Editing a minibinder against a gene transfer agent family protein

The target was a gene transfer agent family protein from Paracoccaceae.

Target sequence: MAHGDIAITLAGRGYALRPTFGAAREIERRTDFALAELCQVHRAGRLKYEEAATIIWAGAEAAGERFNVDDVAEAVFMVRITDPALREAIGLFLLALLWSPETARKKWLEETGAADPTG

Starting binder sequence: SKQSEEEIAKAISELENAIREAESSKTTSRDLREAIEDAKDYLEEAEKNYDPSNERRILIQLESFEAILEALMEADSQ

Folding the sequences together gives this model.
């Protein structure tokens, strides 16, 4: 059993996303964004399909899965980038790359509702 | 290692400088204010919970918080 993995099912296929240094480094290399920049882009609803696919692919590779990134991109396309479960998994995974588990949960709760009191 | 500790100390100093510069900006968008707060939160937690076995992870995190501050300050400056 892997500690701290985030799970998601896309188009009937399961992915386990492991928040490791290796995943973080690969995501930054491929997207050419810093992790905190990706968090901000994702929060604003501006994450592109290719970026979402790269993030999921890198997390799955870190968990020991061997996926073709193009297959991941197709799965993301099929569920749509606005899918709530997809957005949650990406958001939680990116936060897990930056924060301790306790702080990641706090930041996620702030992001999903309680952190926007002025509407 | 001692080399890794020096890299982390430099990265902390650079992030602290970026925070100070961002706080001095005459315009502070909501995105920039949030990035400043996150960077401060991270430094506070990293100080309390520093684990030398995670030095490479800490370094990429520090650099990431600095990068978002710099990007947002550049966007604000037009």
């Amino acid at each position: 059993m892997a500690h701290g993995d985030i799970a998601i099912t896309l188009a009937g296929r399961g992915y386990a996303l492991r928040p490791t240094f290796g995943a973080a480094r690969e995501i930054e290399r491929r997207t050419d964004f810093a992790l905190a920049e990706l968090c901000q882009v994702h929060r604003a609803g501006r994450l592109k399909y290719e970026e979402a696919a790269t993030i999921i692919w890198a997390g799955a590779e870190a968990a020991g899965e061997r996926f073709n990134v193009d297959d991941v991109a197709e799965a993301v396309f099929m569920v749509r980038i606005t899918d709530p479960a997809l957005r949650e998994a990406i958001g939680l995974f990116l936060l897990a790359l930056l924060w301790s588990p306790e702080t990641a949960r706090k930041k996620w709760l702030e992001e999903t509702g309680a952190a926007d009191p002025t509407g | 290692s001692k080399q890794s500790e020096e890299e982390i100390a430099k990265a902390i100093s650079e992030l602290e400088n970026a925070i100070r510069e961002a706080e001095s900006s005459k315009t502070t968008s909501r995105d920039l204010r949030e990035a400043i707060e996150d960077a401060k939160d991270y430094l506070e937690e990293a100080e309390k919970n520093y684990d030398p076995s995670n030095e490479r992870r800490i370094l990429i995190q520090l650099e990431s918080f600095e990068a978002i501050l710099e990007a947002l300050m550049e966007a604000d400056s037009q």

Every structure and every effect on binding described here was predicted, not measured.

The first candidate was p.Asp31Leu/p.Arg56Phe. On binder helix 2, Asp31 had hydrogen-bonded to target Gln40; on helix 3, Arg56 had rested against target Phe21, near the like-charged Arg25. The candidate ranked far lower than the start, which remained the incumbent. No reliable binding arrangement emerged, perhaps because both edits replaced charged groups with hydrophobic ones beside polar neighbors.

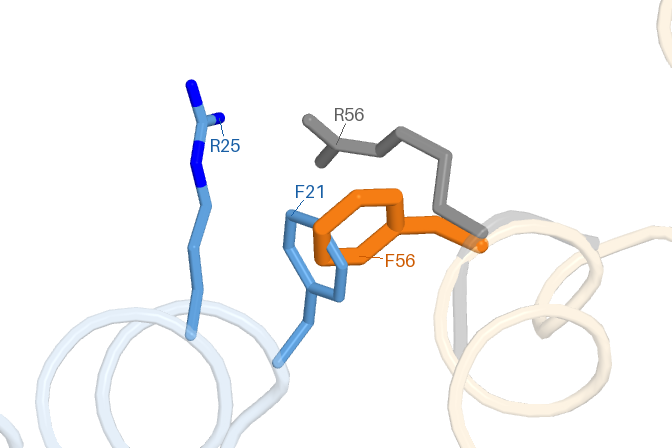
Binder p.Arg56Phe is overlaid on the earlier pose near target Phe21 and Arg25, with the old side chain gray, the new orange and target residues blue. The close-ups each come from a single predicted structure, whose polar contacts are dashed; a bond that most other predictions lack is treated as absent in the text.

In p.Glu45Asp/p.Ala71Lys, Glu45 on helix 2 had hydrogen-bonded to target Thr103, and Ala71 on helix 3 had grazed target Glu37. The ranking scarcely moved, and the incumbent stayed. Asp45 bonded to target Ser100 and Thr103, while Lys71 formed a salt bridge with target Glu37. The added contacts brought no evident predicted benefit.

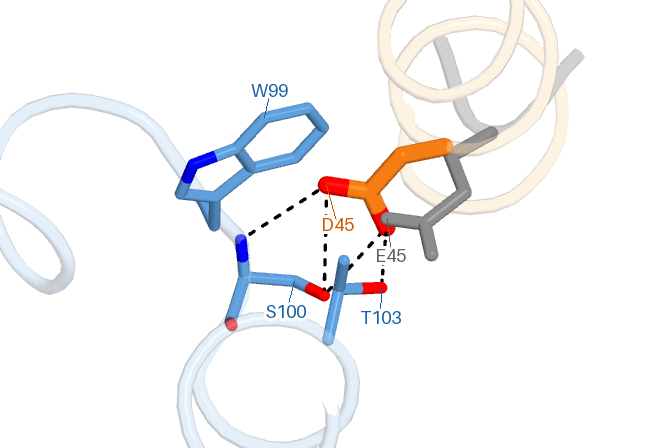
Binder p.Glu45Asp is shown with target Trp99, Ser100 and Thr103.

Next came p.Tyr42Lys/p.Ile60Leu/p.Ile68Thr. Tyr42 on helix 2 had leaned on target Trp99. On helix 3, Ile60 had touched target Phe21, Ala24, Arg25 and Glu28, and Ile68 target Ala36 and Glu37. This candidate ranked higher and became the incumbent. Most packing survived, although Leu60 no longer touched target Glu28. Lys42 and Thr68 added hydrogen bonds to the target backbone at Leu98 and Glu37, respectively. Satisfying those backbone groups may have helped, but no edit was tested alone.

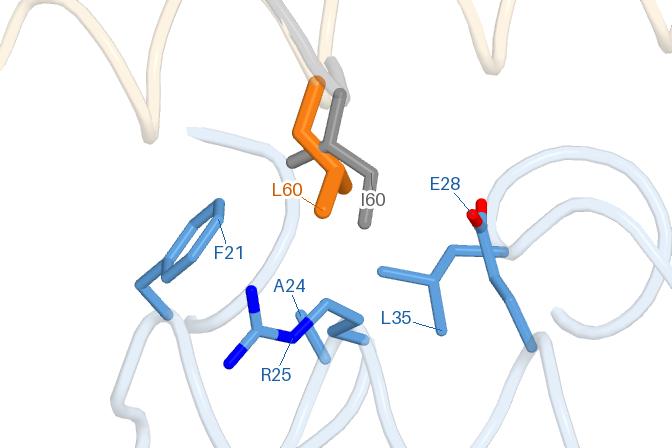
Binder p.Ile60Leu is shown with target Phe21, Ala24, Arg25 and Glu28.

Before p.Glu45Leu/p.Arg56Tyr/p.Gln61Asn/p.Leu72Val, Glu45 had bonded to target Ser100 and Thr103. On helix 3, Arg56 had touched target Phe21, Gln61 had bonded to the target backbone at Leu97 and Leu98, and Leu72 had brushed target Gln40. The result ranked far below the incumbent and could not be placed confidently. Leucine's side chain cannot hydrogen-bond and asparagine is shorter than glutamine, so polar anchors were possibly lost.

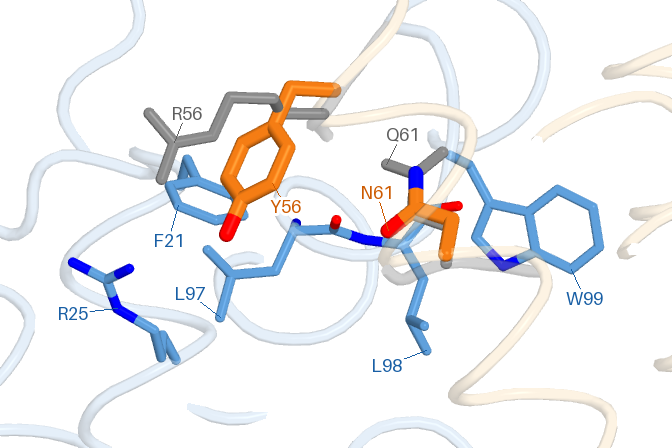
Binder p.Gln61Asn/p.Arg56Tyr is overlaid on the earlier pose near target Phe21, Arg25, Leu97 and Leu98.

The pair p.Asp31Glu/p.Asp38Phe altered helix 2. Asp31 had formed a salt bridge with target Arg46, while Asp38 had paired with target Arg43 and Lys107 and touched Trp99. It ranked much lower, with no dependable pose. Removing an acid from between positive charges was a plausible cause, though lengthening binder residue 31 could also have mattered.

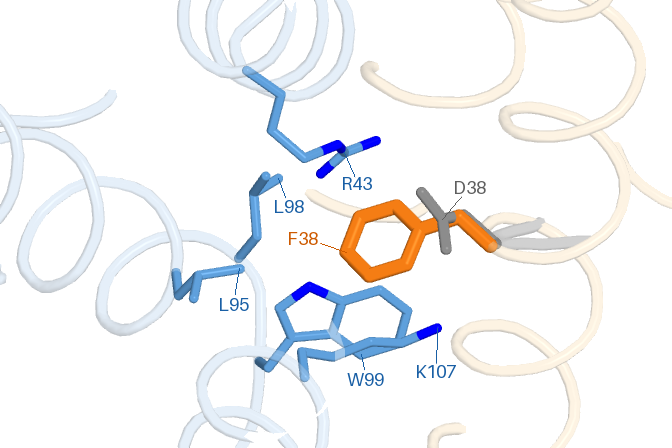
Binder p.Asp38Phe is overlaid on the earlier pose near target Arg43, Trp99 and Lys107.

In p.Arg57Met/p.Ala71Asp, both on helix 3, Arg57 had bonded to the target backbone at Pro19 and Ala96, and Ala71 had grazed target Glu37. Ranking higher, this candidate became the incumbent. Met57 settled against target Thr20 and Phe21, while Asp71 sat beside the like-charged target Glu37. Flexible, nonpolar methionine suits an aromatic neighbor, which may have outweighed that repulsion and the lost backbone bonds, though the edits were not separated.

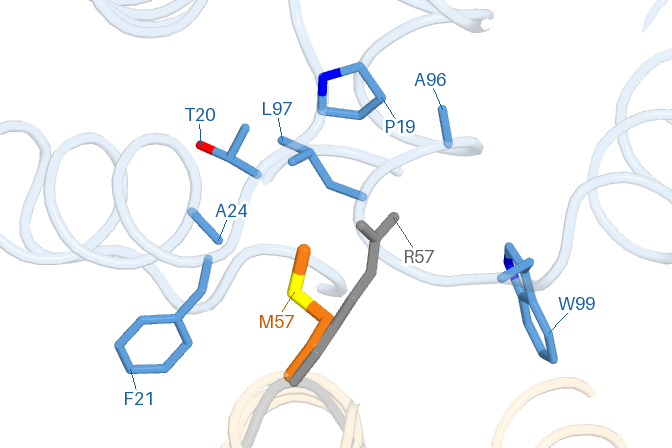
Binder p.Arg57Met is shown with target Pro19, Thr20, Phe21 and Ala96.

With p.Glu45Ser/p.Asp71His, the binder exchanged Glu45, bonded to target Ser100 and Thr103, and Asp71, next to target Glu37. It ranked lower. His71 gained a hydrogen bond to that glutamate, but Ser45 kept only its contact with target Trp99, and binder Asp38 lost its bridge to target Lys107. Serine was probably too short to maintain the network.

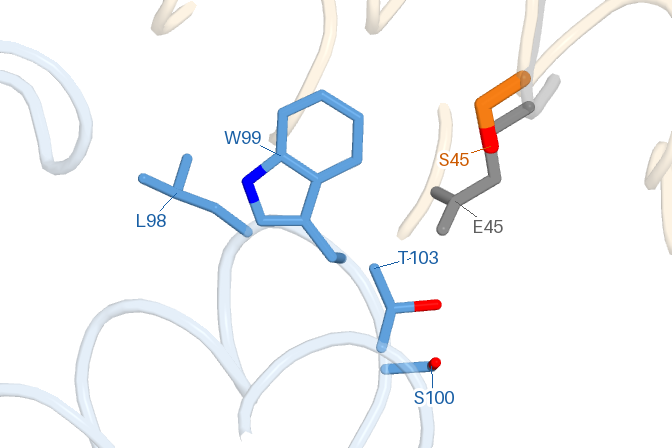
Binder p.Glu45Ser is shown with target Trp99, Ser100 and Thr103.

The candidate p.Glu45Arg/p.Ala67Ser changed the same hydrogen-bonding Glu45, along with Ala67 on helix 3, which had skimmed target Ala34. It ranked far lower. Ser67 stayed marginal, while Arg45 lost the hydrogen bonds and approached target Lys107, suggesting that positive charge was unwelcome there.

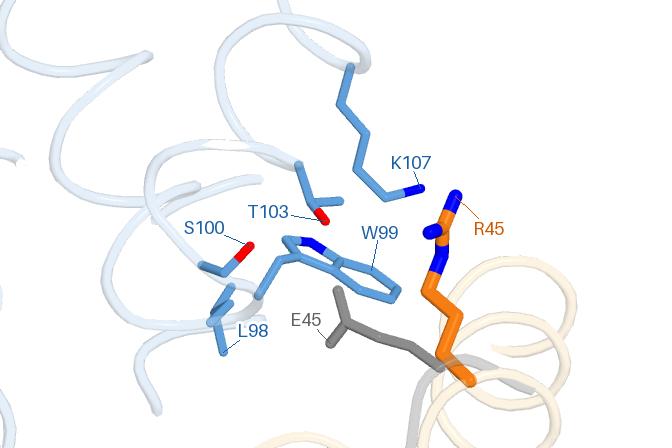
Binder p.Glu45Arg is shown with target Trp99, Ser100, Thr103 and Lys107.

On helix 2, p.Glu34Thr/p.Asp41Tyr replaced Glu34, loosely touching target Gln40 and Arg43, and Asp41, which had contacted target Trp99 and paired with Lys107. This ranked below the incumbent. Thr34 remained peripheral, and Tyr41 lay against target Trp99, Thr103 and Lys107. Aromatic packing apparently did not repay the lost salt bridge.

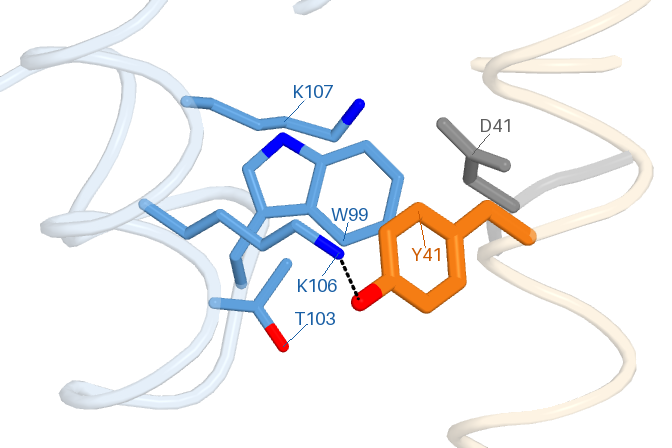
Binder p.Asp41Tyr is shown with target Trp99, Thr103 and Lys107.

In p.Asp38Glu/p.Asp41Asn/p.Glu45Leu/p.Leu60Phe, the binder's acids had flanked target Trp99 and engaged Arg43, Ser100, Thr103 and Lys107, while Leu60 had fitted against target Phe21, Ala24 and Arg25. The candidate ranked far lower, and its placement was uncertain. A disrupted polar network or crowding by phenylalanine could have been responsible.

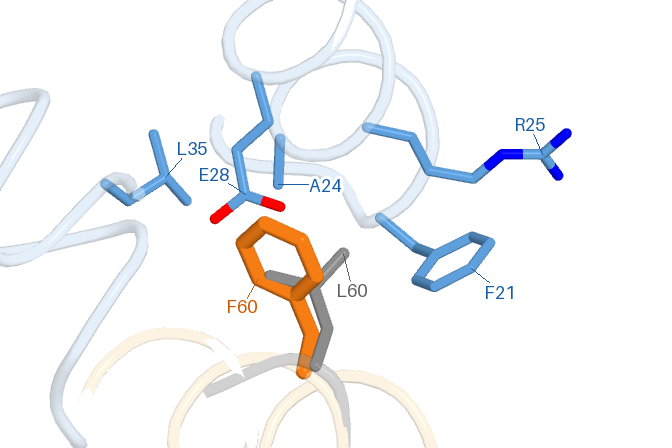
Binder p.Leu60Phe is overlaid on the earlier pose near target Phe21, Ala24 and Arg25.

Then p.Asp38Gln/p.Glu45Phe replaced Asp38, the partner of target Arg43 and Lys107, and Glu45, the partner of target Ser100 and Thr103. A much lower ranking followed. Gln38 hardly reached the target, and Phe45 lay on target Trp99 and Thr103 without hydrogen bonds. This patch seemed to need charge pairing more than added bulk.

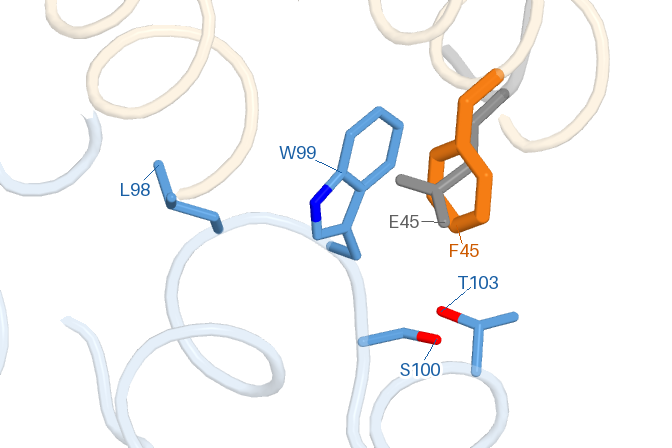
Binder p.Glu45Phe is shown with target Trp99, Ser100 and Thr103.

Before p.Glu45Thr/p.Arg56Met, Glu45 had held those same bonds and Arg56 had leaned on target Phe21. The pair ranked far lower and yielded no trustworthy complex. Threonine can hydrogen-bond, but may have lacked the necessary reach or charge; methionine's contribution was unresolved.

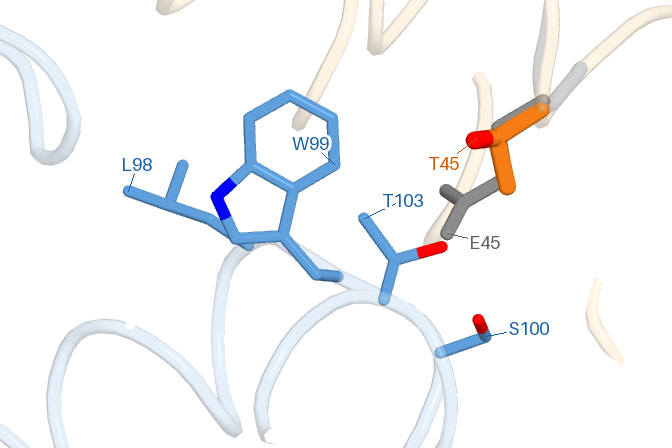
Binder p.Glu45Thr is overlaid on the earlier pose near target Trp99, Ser100 and Thr103.

In p.Asp31Asn/p.Thr68Ala, Asp31 had paired with target Arg46, while Thr68 had touched target Ala36 and Glu37, bonding to the latter's backbone. The candidate ranked far lower, without a reliable pose. Losing a charge at one site and a hydroxyl at the other probably removed useful polar contacts.

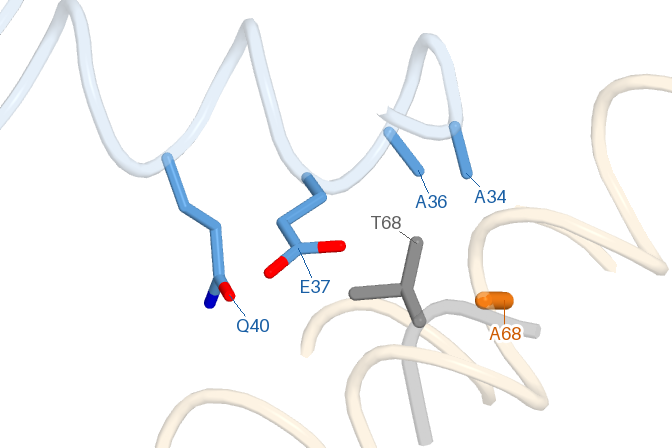
Binder p.Thr68Ala is overlaid on the earlier pose near target Ala36 and Glu37.

Next was p.Glu34Lys/p.Asp41Gly/p.Glu45Gln/p.Ser64Leu. Glu34 had lain near target Arg43, Asp41 and Glu45 had bonded around target Trp99, and Ser64 on helix 3 had bonded to the target backbone at Leu35 and Ala36. It ranked much lower, with no convincing placement. Possible causes included lost negative charge, a helix loosened by glycine, and leucine crowding a close backbone contact.

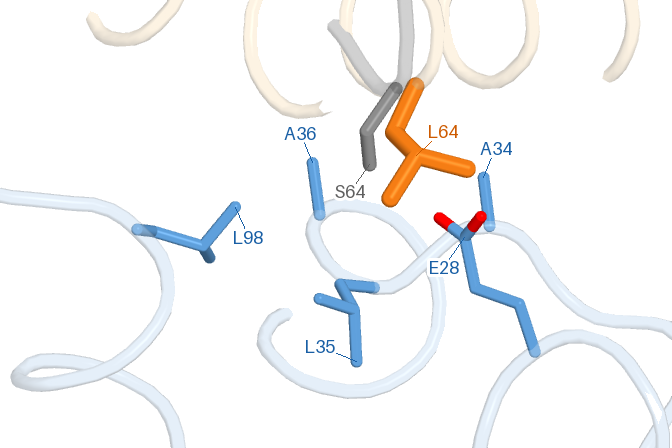
Binder p.Ser64Leu is overlaid on the earlier pose near target Leu35 and Ala36.

In p.Ala39Ser/p.Glu45Asp/p.Arg56Glu/p.Leu72Phe, Ala39 on helix 2 had made no consistent contact. Glu45 had bonded to target Ser100 and Thr103, Arg56 had touched target Phe21, and Leu72 had brushed target Gln40. This candidate ranked higher and took over as incumbent. Ser39 stayed off the interface, Asp45 preserved the bonds, and binder loop residue Asn49 gained one to target Ser100. Glu56 still touched target Phe21, while Phe72 covered target Glu37 and Gln40. Broader packing, a snugger loop or an acid near target Arg25 might each have contributed.

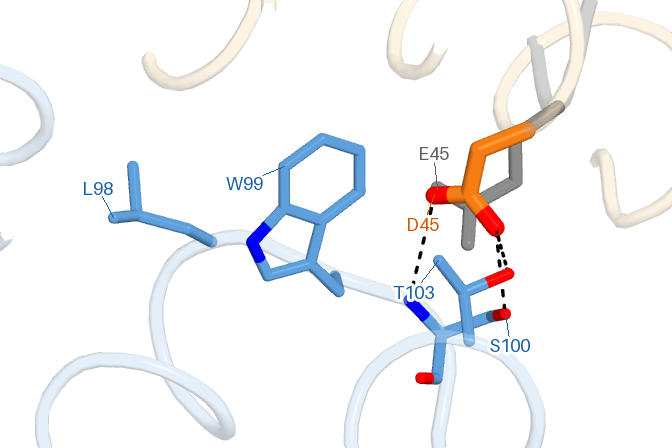
Binder p.Glu45Asp is shown with target Leu98, Trp99, Ser100 and Thr103.

Before p.Asp31Gln/p.Glu56Val/p.Phe65Tyr/p.Phe72Leu, Asp31 had paired with target Arg46, Glu56 had touched target Phe21, and Phe72 had covered target Glu37 and Gln40. Phe65 on helix 3 had nestled among target Ala36, Leu98 and Trp99. The result ranked far lower and lacked a credible pose. A hydroxyl in that nonpolar patch may have hurt, as may the lost salt bridge and packing.

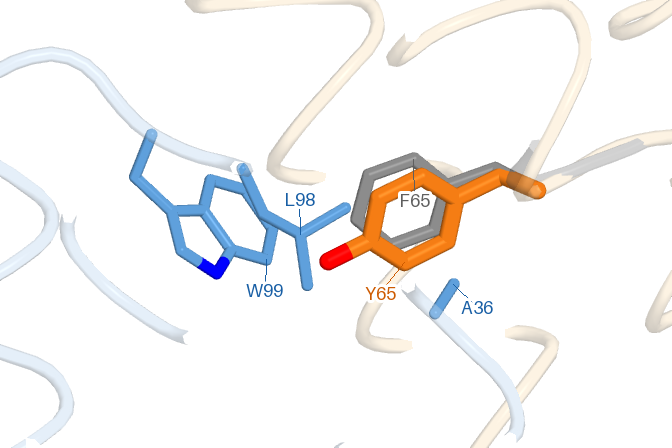
Binder p.Phe65Tyr is overlaid on the earlier pose near target Ala36, Leu98 and Trp99.

The pair p.Asp45Ser/p.Thr68Ala shortened Asp45, bonded to target Ser100 and Thr103, and Thr68, bonded to the backbone of target Glu37. It ranked far below the incumbent and could not be positioned reliably, plausibly because both helices lost hydrogen bonds together.

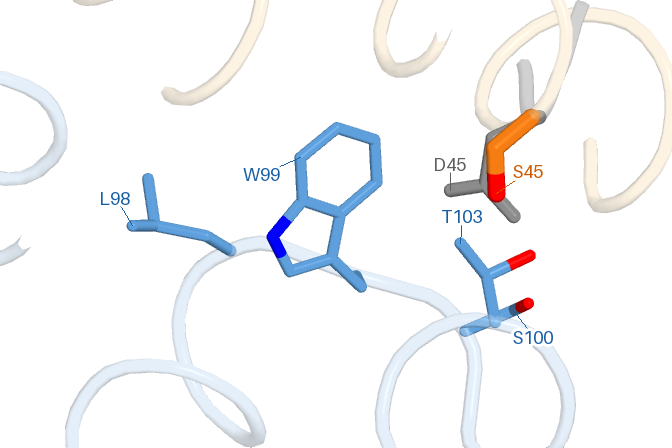
Binder p.Asp45Ser is overlaid on the earlier pose near target Trp99, Ser100 and Thr103.

The best design carried p.Ala39Ser/p.Tyr42Lys/p.Glu45Asp/p.Arg56Glu/p.Arg57Met/p.Ile60Leu/p.Ile68Thr/p.Ala71Asp/p.Leu72Phe. It ranked far higher than the start, with a confidently predicted interface.

Final binder sequence: SKQSEEEIAKAISELENAIREAESSKTTSRDLREAIEDSKDKLEDAEKNYDPSNEEMILLQLESFEATLEDFMEADSQ

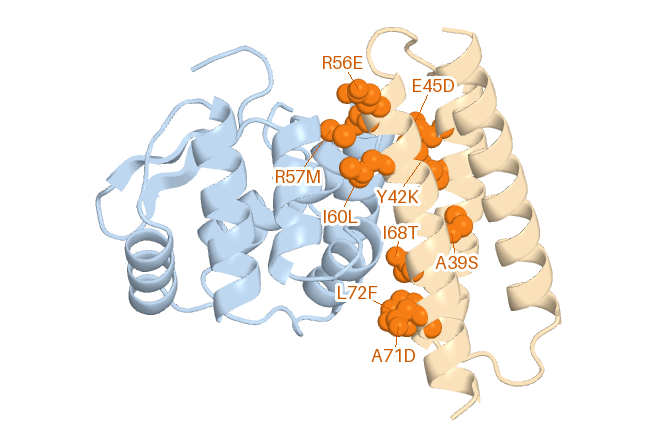
The final complex is shown with the target pale blue, the binder pale orange and side chains that differ from the start as orange spheres.

On binder helix 2, the predictions favored an acidic face: aspartates at 31, 38 and 41 opposite target Arg46, Arg43 and Lys107, and aspartate or glutamate at 45 bonding to target Ser100 and Thr103. Binder Lys42 and loop residue Asn49 added hydrogen bonds nearby.

On helix 3, they favored nonpolar Met57 and Leu60 against target Phe21, Phe65 against target Leu98 and Trp99, and Phe72 over target Glu37 and Gln40. Small hydroxyl-bearing residues at binder positions 64 and 68 suited the target backbone from Leu35 to Glu37.

The predictions argued against replacing the aspartates at binder positions 31, 38 and 41, even conservatively, and against a nonacidic residue at 45, a hydrophobic one at 56 or alanine at 68. Because every candidate combined edits, these preferences remained inferences about individual positions.